Biochemist: The target is Bsu1853 (YoaA), a GNAT family acetyltransferase from Bacillota, and the binder is a 64-residue miniprotein.

Target sequence: MFFKNLDTKRLILKNIGQEDAEFILRQFSNDEVNRYLFDEEPYTTIEEAEKLIQFYTEEEPRYQHRWVLVRKDTGEKMGTCGFHCWNRESQECEMGYDLYPDYQNHGYMQEALAAILDFAKTEMHVRRIEVHIAEDNIKSHNTAKRQGFVDSQQTYNEVFRGKEYLHHIYVLNWTN

Starting binder: MEELKEKALQVIEAAAEIEGKFSREMRYEYRYVEKSNNPDEMREILKYMEKQLEEVIEAAEAAQ

What is the site like?

Structural biologist: The target offers a hydrophobic patch around Leu52, Phe55, Tyr63 and Cys85, bordered by acidic residues such as Asp39, Glu40, Glu58 and Glu94. The binder lays its second helix across it, supported by the third. All structures and binding effects here are computed, not measured.

Biochemist: What happens when the binder's Ser23 goes to Arg, Arg27 to Asp and Glu41 to Lys?

Structural biologist: Predicted affinity decreases sharply, and no reliable pose emerges. Arg27 normally engages the target's Asp39 and Glu158, which would probably repel an aspartate. Ser23 only grazes target Glu40, while Glu41 rests on target Tyr63.

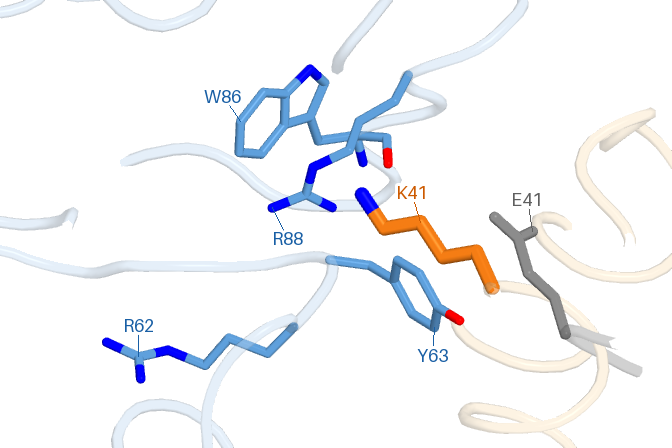
Glu41 to Lys, overlaid on the earlier pose near target Tyr63 and Arg88, with the old side chain gray, the new orange and target residues blue. Here and below, any dashes link polar atoms that lie close in one sampled model; only those that persist from model to model count as bonds in the text.

Biochemist: And Glu25 to Leu, Glu29 to Gln and Arg31 to Met?

Structural biologist: These are predicted to impair binding severely, leaving the pose uncertain. Both glutamates lie against the target's Phe55. Methionine cannot keep Arg31's salt bridge to target Glu94, though the blame may be shared.

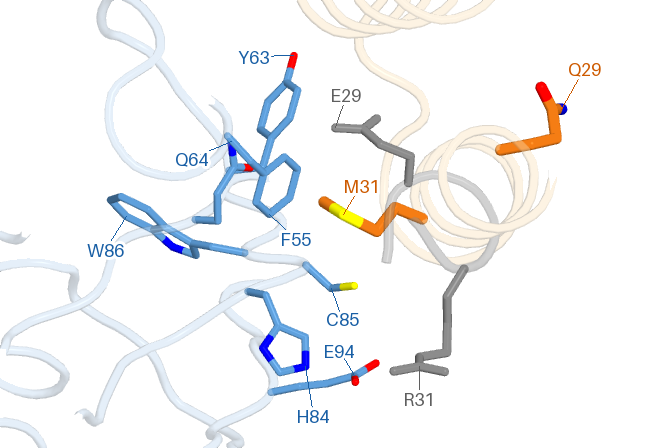
Arg31 to Met and Glu29 to Gln, overlaid on the earlier pose near target Phe55 and Glu94.

Biochemist: What about Phe22 to Trp, Glu29 to Ser and Arg31 to His?

Structural biologist: The set is predicted to be strongly deleterious, with no dependable placement. Phe22 hardly meets the target. Serine offers less surface to target Phe55, and histidine, short and mostly uncharged, may serve target Glu94 poorly.

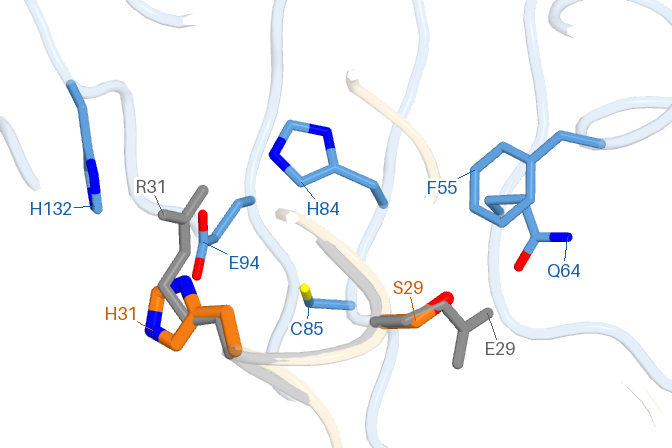
Arg31 to His and Glu29 to Ser, with target Phe55, Glu94 and His132.

Biochemist: Glu29 to Pro, Lys35 to Tyr and Tyr48 to Phe?

Structural biologist: They are predicted to destabilize the complex greatly, and the pose is unresolved. Proline may disrupt the second helix. The others remove Lys35's charge, paired with target Glu94 and Glu130, and Tyr48's hydroxyl, bonded to target Glu58.

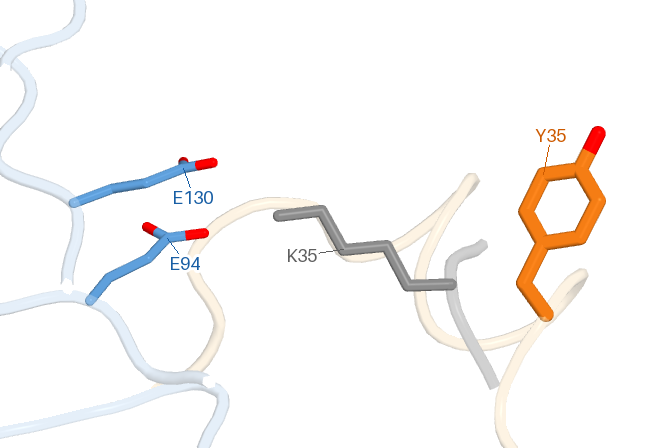
Lys35 to Tyr, overlaid on the earlier pose beside target Glu94 and Glu130.

Biochemist: How do Lys21 to Val, Tyr28 to Leu and Tyr32 to Glu fare?

Structural biologist: They are expected to reduce affinity drastically, and no clear pose forms. Valine cannot replace Lys21's bridge to target Glu48. Tyr28 normally covers the target's Phe55 and His84, and Tyr32 its Tyr63 and Cys85, where burying a charge is probably costly.

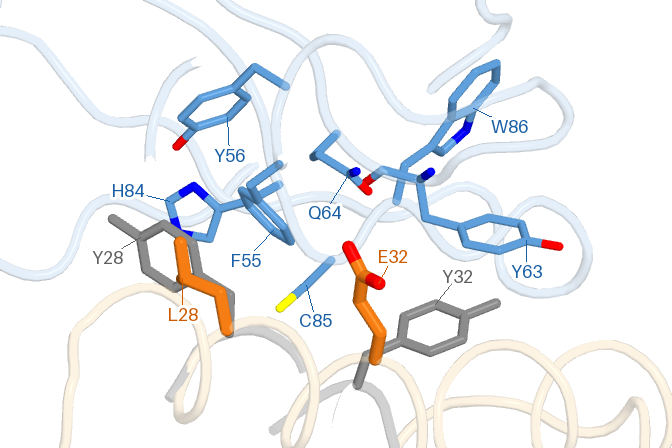
Tyr32 to Glu and Tyr28 to Leu, with target Phe55, Tyr63, His84 and Cys85.

Biochemist: Next, Glu29 to Asp, Met42 to Ile and Val56 to Ala?

Structural biologist: This step is predicted to improve binding and becomes the current lead. The shorter Asp29 just brushes target Phe55 and no longer crowds target Glu58, perhaps easing repulsion. The other two positions make no lasting target contact, and Lys35 loses its bridge to target Glu94, so the cause is uncertain.

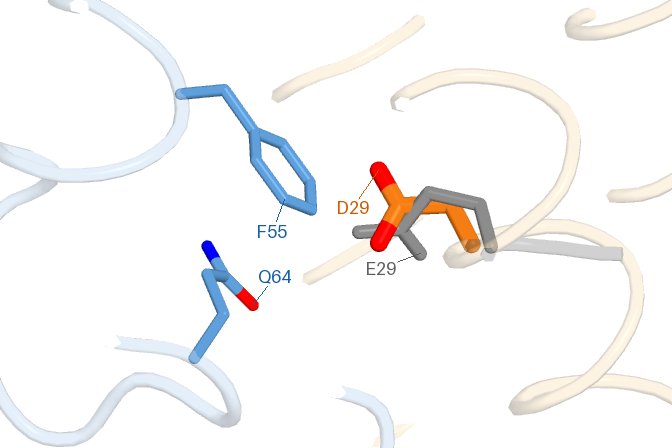
Glu29 to Asp, with target Phe55 and Gln64.

Biochemist: From there, Ser23 to Thr, Glu25 to Gln and Tyr32 to Leu?

Structural biologist: Predicted affinity decreases. Gln25 keeps its packing on target Leu52 and Phe55 while shedding a charge near target Glu40, and Thr23 stays peripheral. However, Leu32 misses target Trp86, and Lys21 loses a bridge to target Glu40.

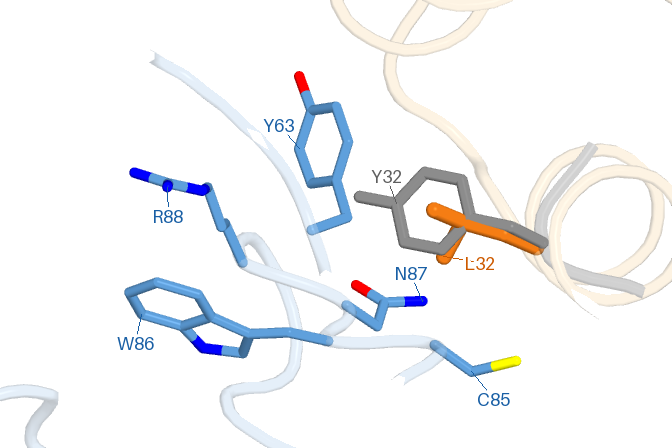
Tyr32 to Leu, with target Tyr63, Cys85 and Trp86.

Biochemist: Glu25 to Phe, Tyr28 to Phe and Ile45 to Leu?

Structural biologist: The combination is predicted to be deleterious. Phe25 additionally reaches target Tyr56, Phe28 adds target Cys85, and Leu45 stays on target Tyr63. The extra packing may not repay the loss of Lys21's bridge to target Glu48 and Glu41's contact with target Tyr63.

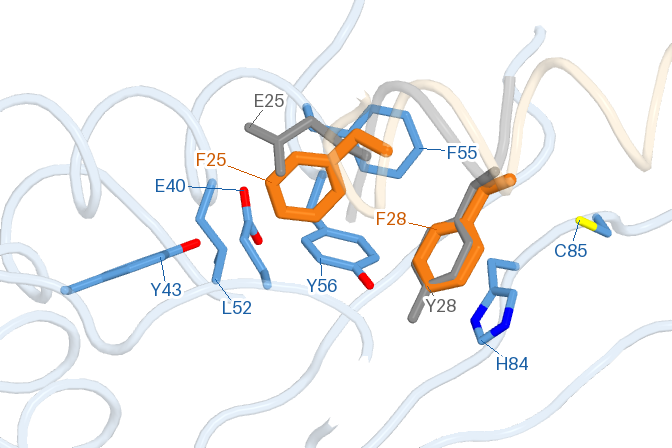
Glu25 to Phe and Tyr28 to Phe, with target Leu52, Phe55, Tyr56 and Cys85.

Biochemist: What of Tyr28 to Asn, Asn38 to Leu and Tyr48 to Gly?

Structural biologist: A large loss of affinity is predicted, without a credible pose. The rings that cover target Phe55 and Glu58 disappear, leucine cannot make Asn38's hydrogen bond to target Glu89, and glycine may loosen the third helix.

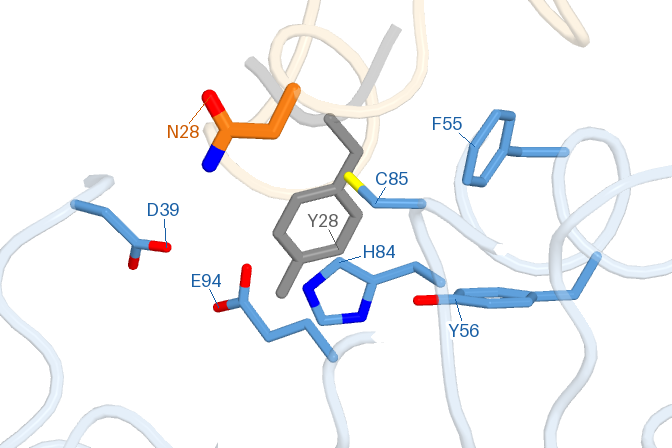
Tyr28 to Asn, with target Phe55 and His84.

Biochemist: And Glu25 to Leu with Glu55 to Asp?

Structural biologist: The pair is predicted to impair binding. Leu25 covers the same target residues, Leu52 and Phe55, while Asp55 gives up a faint contact with target Gln54. Lys21 again leaves target Glu40, which may contribute.

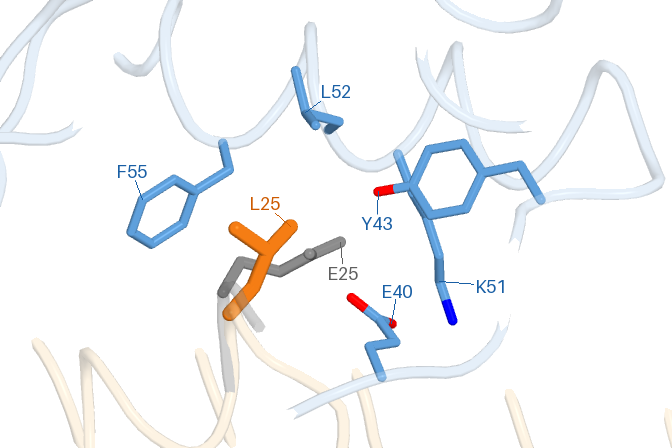
Glu25 to Leu, with target Glu40, Leu52 and Phe55.

Biochemist: Glu25 to Phe, Tyr28 to Ile and Tyr32 to Leu?

Structural biologist: These are expected to reduce affinity steeply, and the binder cannot be placed reliably. All three face the hydrophobic patch, so its shape probably matters as well as its nonpolar character.

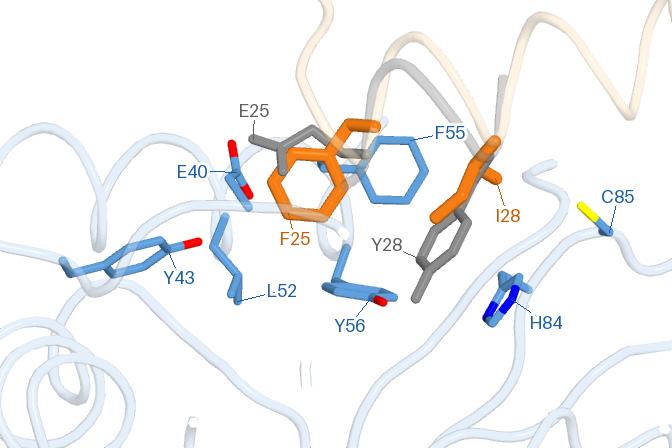
Glu25 to Phe and Tyr28 to Ile, with target Leu52, Phe55 and His84.

Biochemist: How about Lys21 to Arg, Tyr28 to Ile and Asn38 to Asp?

Structural biologist: They are predicted to destabilize the complex severely. Ile28 still touches target Phe55 and His84, but lacks a flat ring. Arg21 holds target Glu40 while losing target Glu48, and Asp38 trades a hydrogen bond to target Glu89 for likely repulsion.

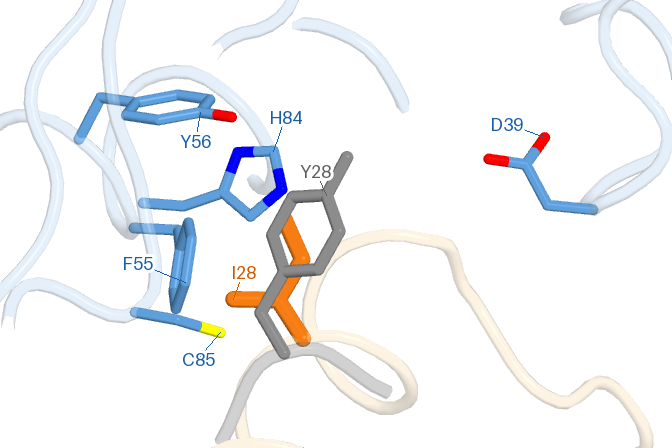
Tyr28 to Ile, with target Phe55 and His84.

Biochemist: Arg24 to His, Tyr48 to Val and Glu55 to Arg?

Structural biologist: Predicted affinity decreases. His24 gains a hydrogen bond to target Tyr56 but forfeits arginine's salt bridges to target Asp39 and Glu40. Val48 scarcely reaches target Glu58, and Arg55's new bridge to that residue apparently cannot compensate.

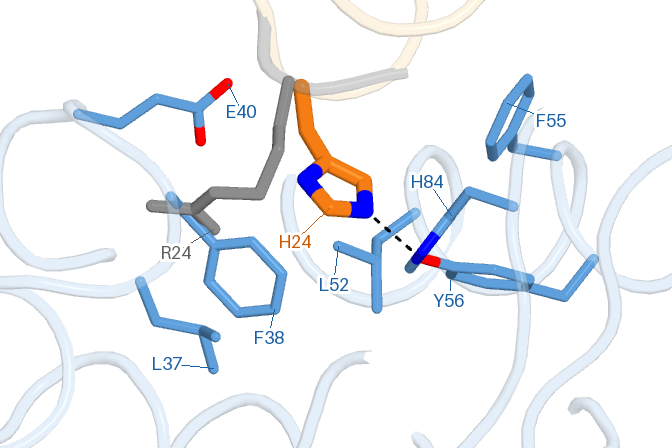
Arg24 to His, with target Glu40, Leu52 and Tyr56.

Biochemist: What follows from Glu25 to Asp and Glu55 to Lys?

Structural biologist: This step is predicted to be deleterious. The shorter Asp25 keeps target Phe55 but loses target Leu52, and Lys55 only skims target Gln54. Lys21's bridge to target Glu40 also goes.

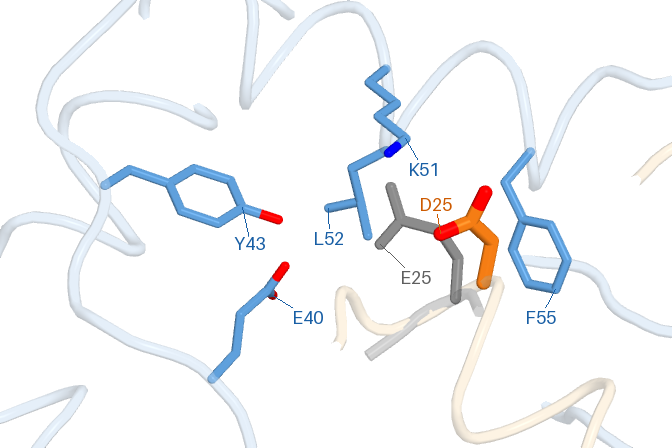
Glu25 to Asp, with target Leu52 and Phe55.

Biochemist: And just Glu25 to Phe with Tyr32 to Leu?

Structural biologist: They are predicted to impair binding. Phe25 gains target Tyr56, but Leu32 loses target Trp86 and Arg27 its bridge to target Glu158. The predicted loss is much greater when Tyr28 to Ile accompanies this pair, which singles out Tyr28 as important in this background.

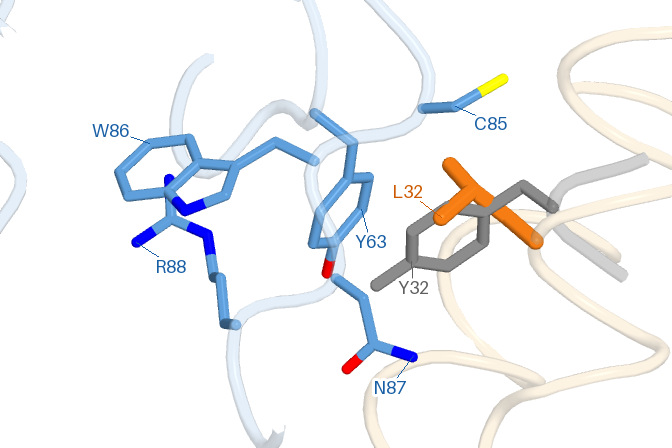
Tyr32 to Leu, with target Tyr63, Cys85 and Trp86.

Biochemist: Ile18 to Val, Tyr32 to Leu and Ser36 to Ala?

Structural biologist: These are expected to enhance affinity, and all three join the current lead. Leu32 keeps the target's Tyr63 and Cys85 but releases Trp86 and Asn87. Ala36 grazes target Asn87, Val18 makes no stable contact, and Arg31 regains packing on target Glu94 and His132. Leucine's earlier failures all include a Glu25 replacement, which may explain them, but no single replacement earns the credit here.

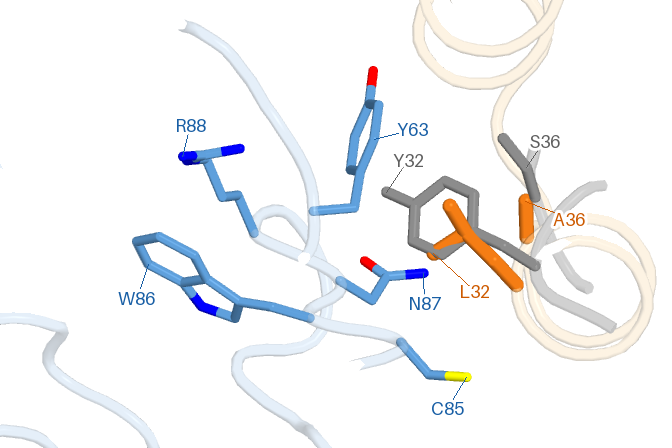
Tyr32 to Leu and Ser36 to Ala, with target Tyr63, Cys85 and Asn87.

Biochemist: On that design, Arg31 to Leu and Asn38 to Ser?

Structural biologist: The pair is predicted to destabilize the complex. Leu31 touches target Cys85, abandoning the salt bridge to target Glu94 and the packing on target His132. Ser38 loses the hydrogen bond to target Glu89. Both polar links probably help.

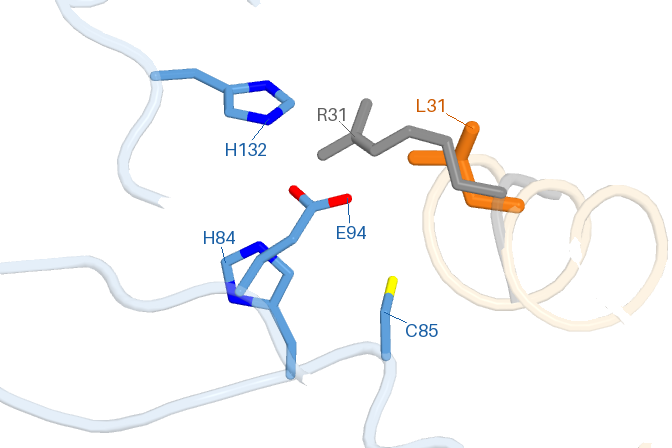
Arg31 to Leu, with target Cys85, Glu94 and His132.

Biochemist: Lys47 to Glu and Glu55 to Lys?

Structural biologist: Predicted affinity increases, so both enter the current lead. Glu55 hydrogen-bonds to target Gln54 but sits near target Glu58, and lysine turns that likely repulsion into a salt bridge. That bridge is absent when Lys55 accompanies Asp25, so context seems to matter. Position 47 has no steady target contact but could act indirectly.

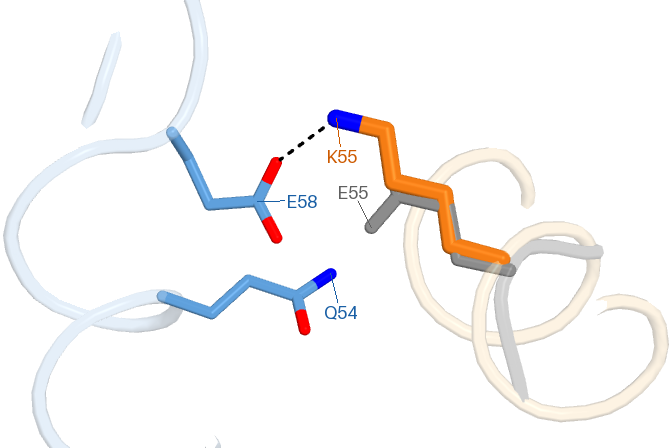
Glu55 to Lys, with target Gln54 and Glu58.

Biochemist: What about Phe22 to Arg and Arg24 to Lys?

Structural biologist: They are expected to reduce affinity. Arg22 finds no lasting partner. Lys24 still lies against the target's Asp39 and Glu40 but loses the salt bridges and the packing on target Leu37, suggesting that arginine's broad guanidinium group matters beyond its charge.

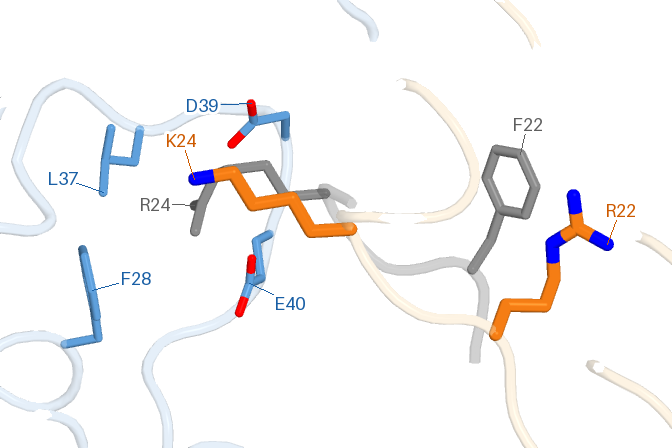
Arg24 to Lys and Phe22 to Arg, with target Leu37, Asp39 and Glu40.

Biochemist: Which design is best overall?

Structural biologist: The current lead, carrying Val18, Asp29, Leu32, Ala36, Ile42, Glu47, Lys55 and Ala56. It is predicted to bind far better than the start, with a confidently modelled interface.

Final binder: MEELKEKALQVIEAAAEVEGKFSREMRYDYRLVEKANNPDEIREILEYMEKQLEKAIEAAEAAQ

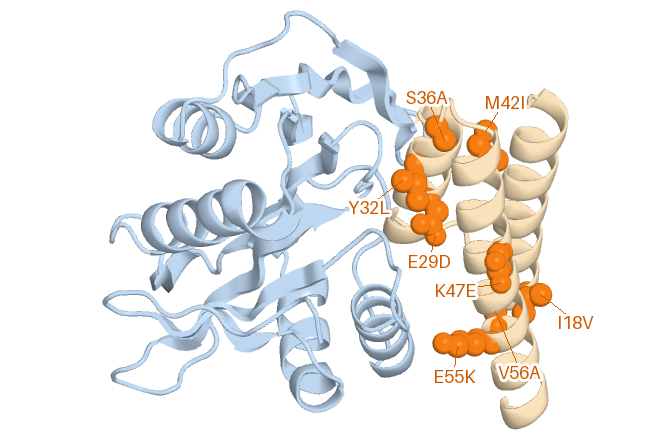
The final complex, with the target pale blue, the binder pale orange and side chains differing from the start as orange spheres.

Biochemist: So what does this target want from a binder?

Structural biologist: The predictions favor a hydrophobic center surrounded by positive charges, although grouped replacements leave most individual roles inferred. The center needs an aromatic residue, preferably Tyr28, on target Phe55 and His84, with Leu32 and Ile45 by target Tyr63 and Tyr48 along target Glu58.

Around it, they favor Lys21 for target Glu40 and Glu48, Arg24 and Arg27 for target Asp39, Arg31 and Lys35 for target Glu94, and Lys55 for target Glu58. Neutral Asn38 suits target Glu89, and the short Asp29 keeps clear of target Glu58. Glu25 is best retained despite its acidic neighbor, since every design replacing it is predicted to fare worse.

They argue against losing the ring at binder position 28, placing acids at 27, 32 or 38, putting proline or glycine into the contacting helices, and trading salt bridges for extra hydrophobic contact.